The target was a bacterial MoaD/ThiS family protein.

Target sequence: MQVLVHIPGSLRQYCGGARLVHVECDDASTLACVFERLHADHPGVVERALDEQGKIRQHVNVFVDGESIRAGPKRGLETPLGAGAEVWILPAVSGGCR

Starting binder sequence: SLNNLSPDQKAVLYRIENLIDSLKDGDVKMMQYGAIALSFAVQEMIEKGPNKKVFEEAAKKIEDLKKAIEKKDAKEIQKILDELYKLVSQ

Predicted complex (target, then binder):
Amino acid sequence: MQVLVHIPGSLRQYCGGARLVHVECDDASTLACVFERLHADHPGVVERALDEQGKIRQHVNVFVDGESIRAGPKRGLETPLGAGAEVWILPAVSGGCR
Amino acid sequence: SLNNLSPDQKAVLYRIENLIDSLKDGDVKMMQYGAIALSFAVQEMIEKGPNKKVFEEAAKKIEDLKKAIEKKDAKEIQKILDELYKLVSQ
């Protein structure tokens, strides 16, 4: 299935200026697959969204089809994706460099 | 002045900057999600941070911001974001 990732202005320098990135994942995929595919092609985006332990950073918000995904013991990156899912990454750093 | 702000206070300002960028892009959903994320960060500052009164006032302005985004009122959105930035950065 194809997932559409919305990139805010502060992170676009890390994906060639793209506002939208298409990610191909298997039909039974979770949010983790999206970040794995993004990391392969756009590591700068992922490094500003996930910490070294692979968790969503404290001041980063991720939305999947209108639902906020939070770090912690809940589903987090194990959130299942539906067909045509859309992901928004909202960092809390100026220009995405921090 | 920004030079003495904690990382959490700076994160609030960066969220406001990201909302201003989203307004320039005309990205209504990015603005809606950004306002929700800002609301979460401001509520955290009310509960644990210094300057509780400032962030309580910011929370009121964020509710107005959400309404302005629903109406797609770009001038009102920009006005509220400028007010929020000034309020939080003092």

All structures and binding effects described here were computed predictions, and experiments might show otherwise.

In the first round, isoleucine in place of Arg15 and leucine in place of Tyr33 together appeared beneficial to predicted binding. On the binder's first helix, Arg15 had hydrogen-bonded to the target's Asn61 and His59 backbone, whereas isoleucine only grazed His59 and Ala92. On the second helix, leucine kept tyrosine's contacts with target Phe63, Gly66 and Trp88, but gave up Leu90 and a hydrogen bond to the Gly66 backbone. These losses did not explain the gain, and neither edit could be credited alone. Both were kept in the parent, the best design so far and the basis for further edits.

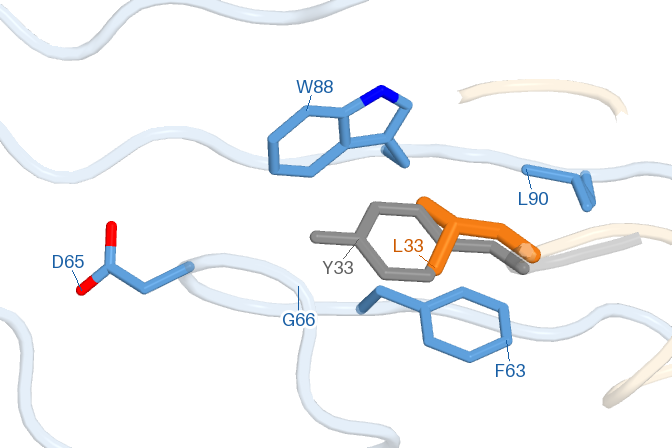
Leucine (orange) in place of binder Tyr33 (gray), with target Phe63, Gly66, Trp88 and Leu90 in blue. Here and below, any dashes link polar atoms that lie close in one sampled model; a bond that most other predictions lack is treated as absent in the text.

With glutamine in place of Ala11, the binder's modelled hold on the target loosened. This first-helix position still lay against target His59 and now reached Ala92, but binder Asp8 lost a hydrogen bond to target Gln58, and binder Phe40 left target Arg70. The longer side chain may have disturbed the fit nearby, and the parent kept alanine.

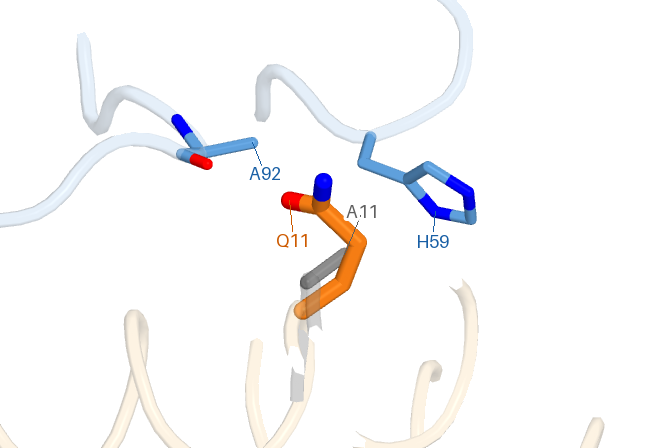
Glutamine in place of binder Ala11, beside target His59 and Ala92.

Given lysine in place of Tyr14, affinity was expected to decrease sharply. The tyrosine, on the first helix, had rested along the target loop of Ala92, Val93 and Ser94, of which lysine met only Ala92. Binder Asp8 and Phe40 also lost the same contacts as in the previous round. A flexible, charged chain was probably a poor substitute for a broad ring, and the edit was dropped.

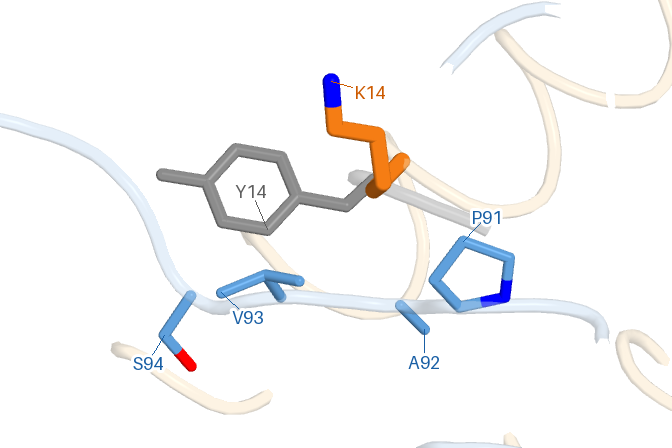
Lysine in place of binder Tyr14, with target Pro91, Ala92, Val93 and Ser94.

When asparagine was introduced in place of Leu33, the predicted complex was weaker than the parent's. Asparagine touched target Phe63 and Leu90 but no longer Gly66 or Trp88. A small amide is costly to remove from water and likely suited this aromatic patch less well, so leucine stayed.

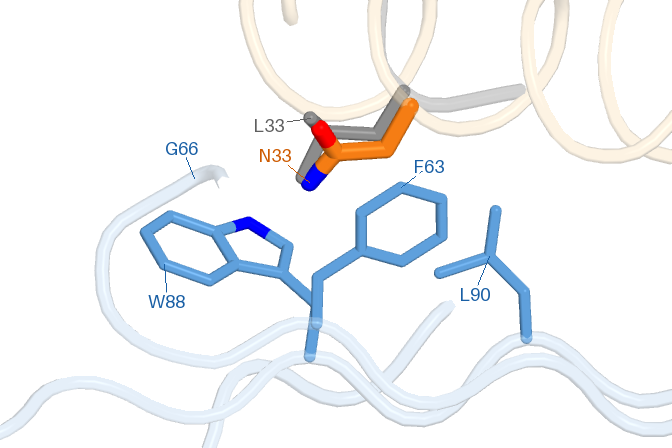
Asparagine in place of binder Leu33, among target Phe63, Gly66, Trp88 and Leu90.

In the fifth round, lysine in place of Ile36 appeared detrimental to computed binding and was discarded. From the second helix, lysine still leaned on target Phe63 and added a hydrogen bond to the Gly66 backbone, while binder Phe40 parted from target Arg70. The new bond perhaps failed to repay the cost of setting a charge against a nonpolar surface.

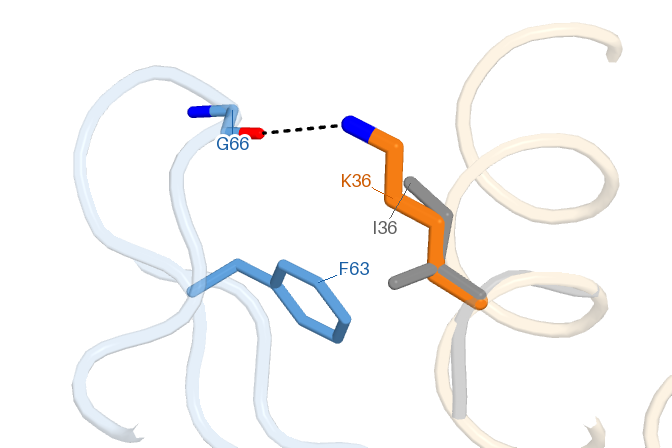
Lysine in place of binder Ile36, near target Phe63 and Gly66.

With tyrosine in place of Leu33 and glutamate in place of Ile36, the predicted hold loosened, and the parent stood. Tyrosine regained contact with target Leu90, and glutamate remained against target Phe63. A charge beside that ring was again a plausible liability, although the round did not separate the two edits.

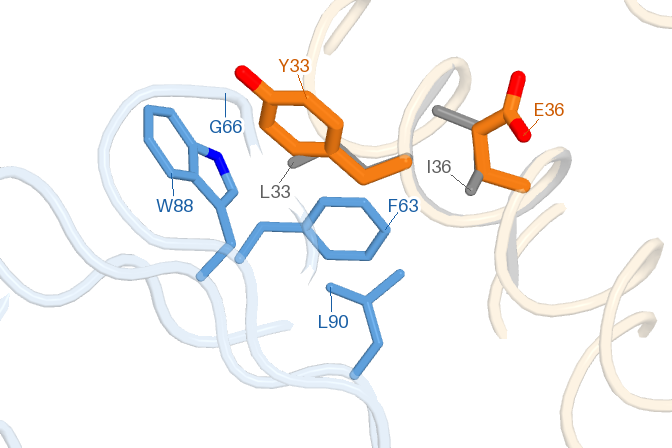
Tyrosine in place of binder Leu33 and glutamate in place of Ile36, with target Phe63, Gly66, Trp88 and Leu90.

For tyrosine in place of Ala37, the prediction was a decrease in affinity. The second-helix alanine had touched only target Asn61. Tyrosine also reached Phe63, Leu90 and Ala92 and hydrogen-bonded to the His59 backbone, but binder Phe40 came away from target Ser68 and Arg70. The large ring seemed to win its contacts at a neighbor's expense, and alanine was retained.

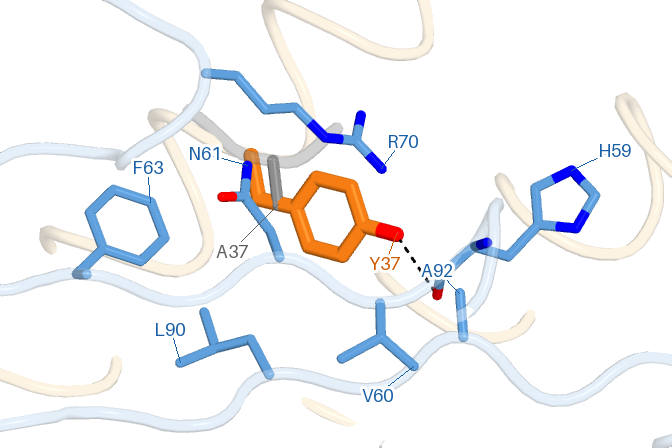
Tyrosine in place of binder Ala37, with target His59, Asn61, Phe63, Arg70, Leu90 and Ala92.

When histidine was introduced in place of Ile15, the modelled complex was tighter. Where isoleucine had merely brushed the target, histidine formed a hydrogen bond to the backbone of target His59, as the original arginine had. A compact polar ring probably matched that loop better than a hydrocarbon could. This design became the parent.

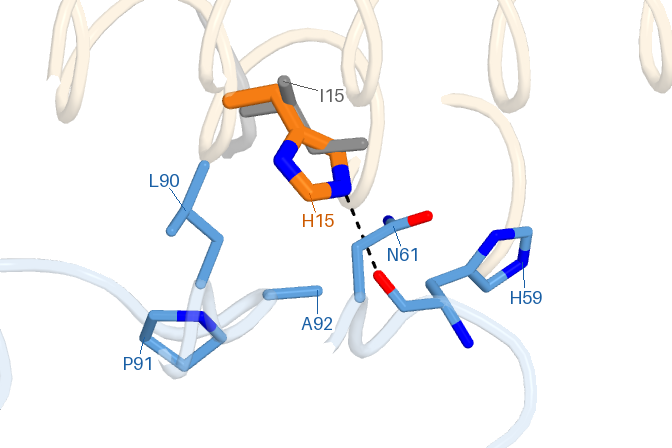
Histidine in place of binder Ile15, near target His59, Asn61 and Ala92.

In the ninth round, aspartate in place of Ala11 and glycine in place of Phe40 appeared highly detrimental to predicted binding. Aspartate gained a hydrogen bond to target His59, but glycine gave up the ring's contacts with target Ser68 and Arg70 and may have made the second helix less rigid. Binder Asp8 no longer rested on His59, and binder His15 and Asn18 lost hydrogen bonds to target His59 and Ser10, respectively. The damage could not be assigned to either edit, and neither was kept.

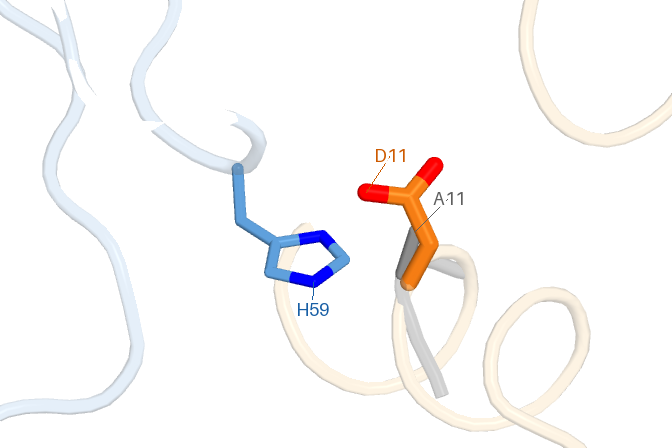
Aspartate in place of binder Ala11 beside target His59, with the old binder laid onto the new pose.

With tryptophan in place of Tyr14, the computed hold on the target slackened. The larger ring covered target Ala92 and Val93 but missed Ser94. Since lysine had also fared worse here, the loop seemed to favor tyrosine's particular shape, and Tyr14 remained.

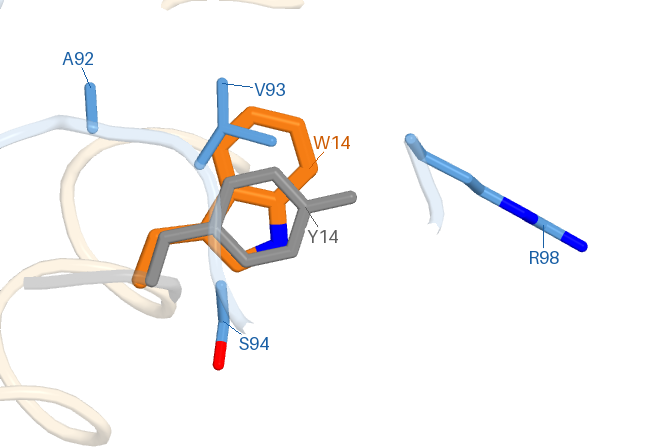
Tryptophan in place of binder Tyr14, along target Ala92, Val93 and Ser94.

Given alanine in place of Lys86, affinity was expected to stay about the same. This position on the binder's fourth helix made no lasting contact with the target before or after, which probably explained the indifference. The parent was left as it was.

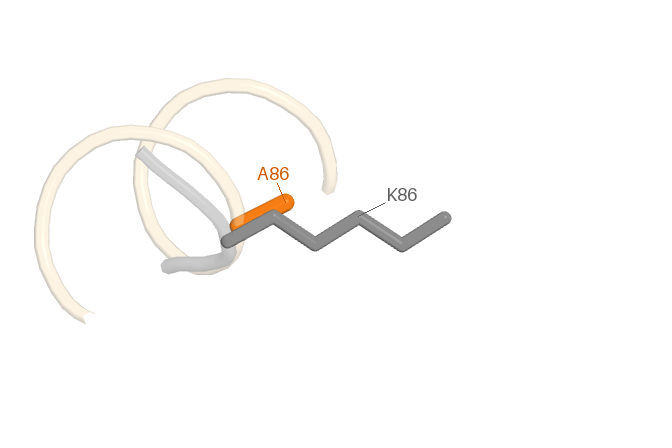
Alanine in place of binder Lys86, with no target residue close enough to be drawn.

When asparagine in place of Leu33 was combined with glutamate in place of Phe40, the predicted complex was much weaker, and both were dropped. Asparagine again lost target Gly66 and Trp88. Glutamate traded the ring's packing for a salt bridge with target Arg70 and a hydrogen bond to Asn61. Asparagine alone had cost less, though in an earlier parent, suggesting that these polar links did not make up for phenylalanine.

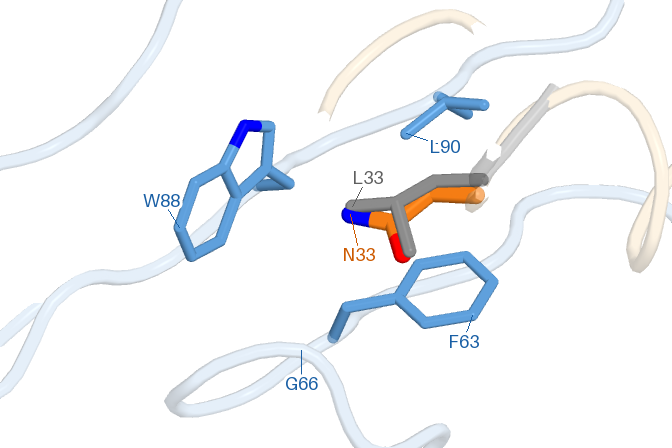
Asparagine in place of binder Leu33, with target Phe63, Gly66, Trp88 and Leu90.

In the thirteenth round, aspartate in place of Ala11 and lysine in place of Glu17 appeared harmful to modelled binding. Aspartate still touched target His59, while lysine lost the first-helix glutamate's faint contact with target Ser94 and Gly95. Binder Tyr14 gained target Pro91, but binder Asp8 stopped resting on His59, and binder His15 and Asn18 lost their bonds to the target backbone. Similar losses in the ninth round hinted at the aspartate, without isolating it. Neither edit went forward.

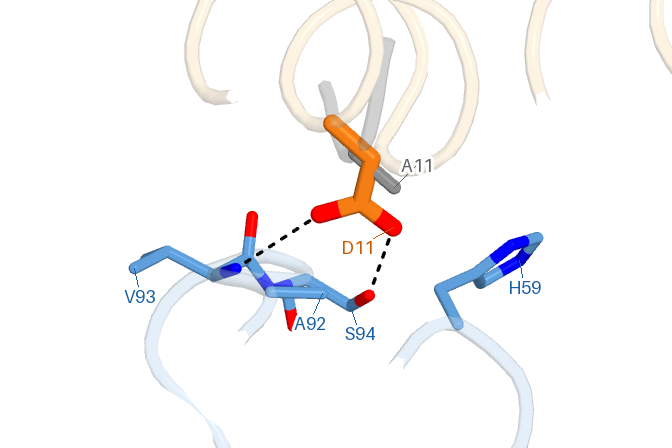
Aspartate in place of binder Ala11, with target His59, Ala92, Val93 and Ser94.

With phenylalanine in place of Asn18, the predicted hold loosened. The first-helix asparagine had hydrogen-bonded to the target's Ser10 and Pro91 backbone. Phenylalanine instead lay against Pro8, Leu90 and Pro91, while binder Asp8 and His15 lost contacts with target His59. The site seemed to call for a polar group, and the edit was set aside.

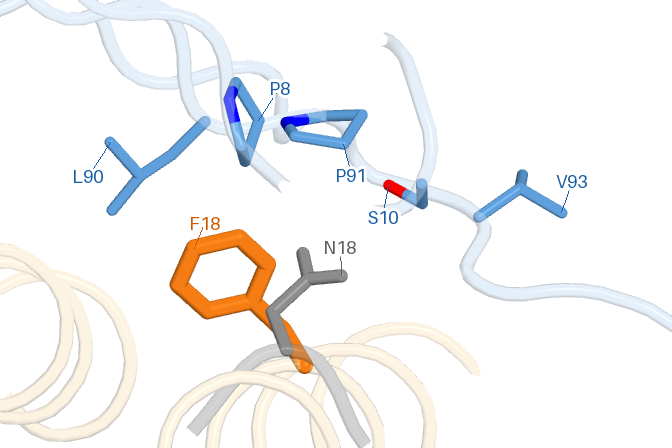
Phenylalanine in place of binder Asn18, among target Pro8, Ser10, Leu90 and Pro91.

For glutamine in place of Glu44, affinity was predicted to stay roughly level. This second-helix position exchanged a hydrogen bond to target His59 for one to Gln58, apparently an even trade. The parent kept glutamate.

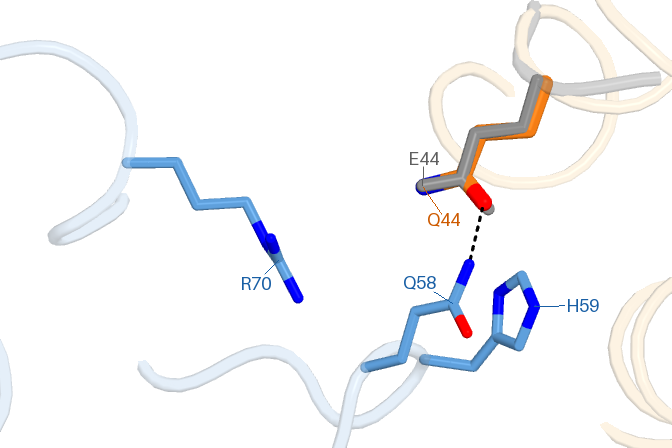
Glutamine in place of binder Glu44, near target Gln58, His59 and Arg70.

When glutamine was introduced in place of Lys48, the computed complex was scarcely different in strength. Farther along the second helix, lysine had only skimmed target Gln58, and glutamine made no persistent contact. Little seemed to be at stake, and the edit was not adopted.

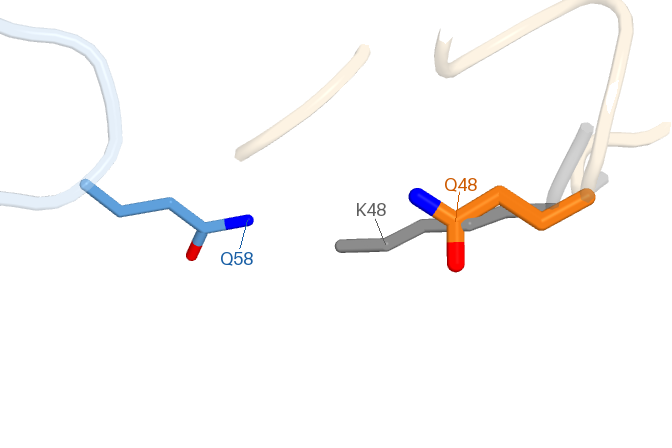
Glutamine in place of binder Lys48, near target Gln58.

In the seventeenth round, glycine in place of Tyr14 and glutamate in place of Ala37 appeared severely detrimental to predicted binding. Glycine hardly reached target Ala92 and Val93, while glutamate hydrogen-bonded to target Asn61 and pressed against the nonpolar Phe63 and Leu90. The binder shifted, and its Asp8 and Ala11 left target His59. Both the missing ring and the crowded charge could have contributed, and the parent was retained.

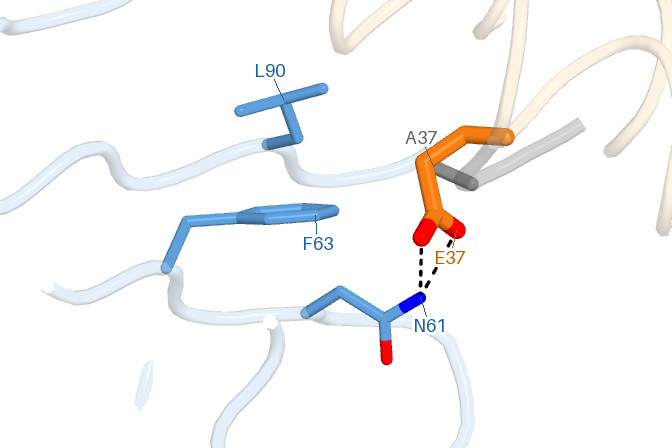
Glutamate in place of binder Ala37, with target Asn61, Phe63 and Leu90.

With glutamate in place of Asn18, the binder's predicted hold tightened. Glutamate gave up the bond to target Pro91 but settled against Pro8 and Ser10, hydrogen-bonding to the Ser10 side chain and the backbone of Gly9 and Ser10. These residues began a target helix, where free backbone amides generally welcome a negative charge, which offered a likely reason for the gain. The edit was kept.

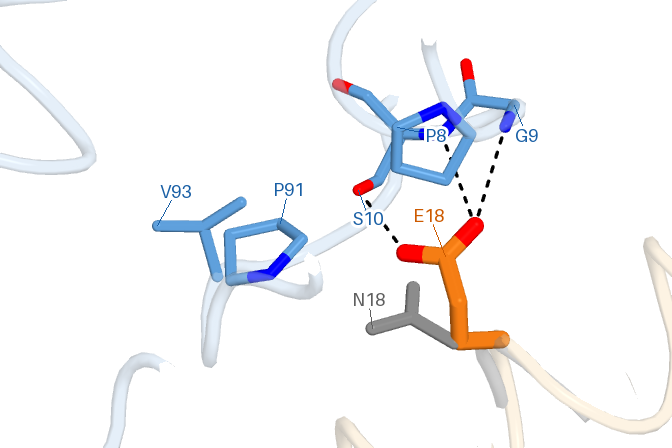
Glutamate in place of binder Asn18, beside target Pro8, Gly9, Ser10 and Pro91.

The best design thus carried His15, Glu18 and Leu33. It was predicted to bind far better than the starting binder, and its interface was modelled with confidence.

Final binder sequence: SLNNLSPDQKAVLYHIEELIDSLKDGDVKMMQLGAIALSFAVQEMIEKGPNKKVFEEAAKKIEDLKKAIEKKDAKEIQKILDELYKLVSQ

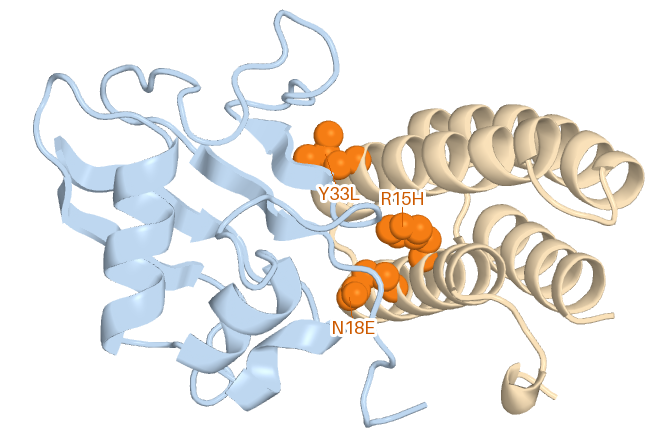
The whole final complex, with the target pale blue, the binder pale orange and side chains that differ from the start as orange spheres.

On the binder's first helix, the predictions favored tyrosine at 14 along target Ala92 to Ser94, histidine at 15 to bond with the target's His59 backbone, and glutamate at 18 to meet target Gly9 and Ser10. On the second helix, they favored nonpolar side chains: Leu33 and Ile36 around target Phe63, and probably Phe40 against target Ser68 and Arg70, although that position was never edited alone. Small alanines fared best at binder positions 11 and 37. Other contacts went untested: binder Asp8 with target His59, binder Lys29 and Met30 around target Trp88, and salt bridges from binder Asp25 and Asp27 to target Arg12 and Arg19.

The predictions disfavored replacing binder Tyr14, adding bulk at 11 or 37, placing an amide at 33 or a charge at 36, and putting a nonpolar ring at 18, while edits at 44, 48 and 86 mattered little. New contacts tended not to improve predicted binding when established ones nearby were lost in exchange.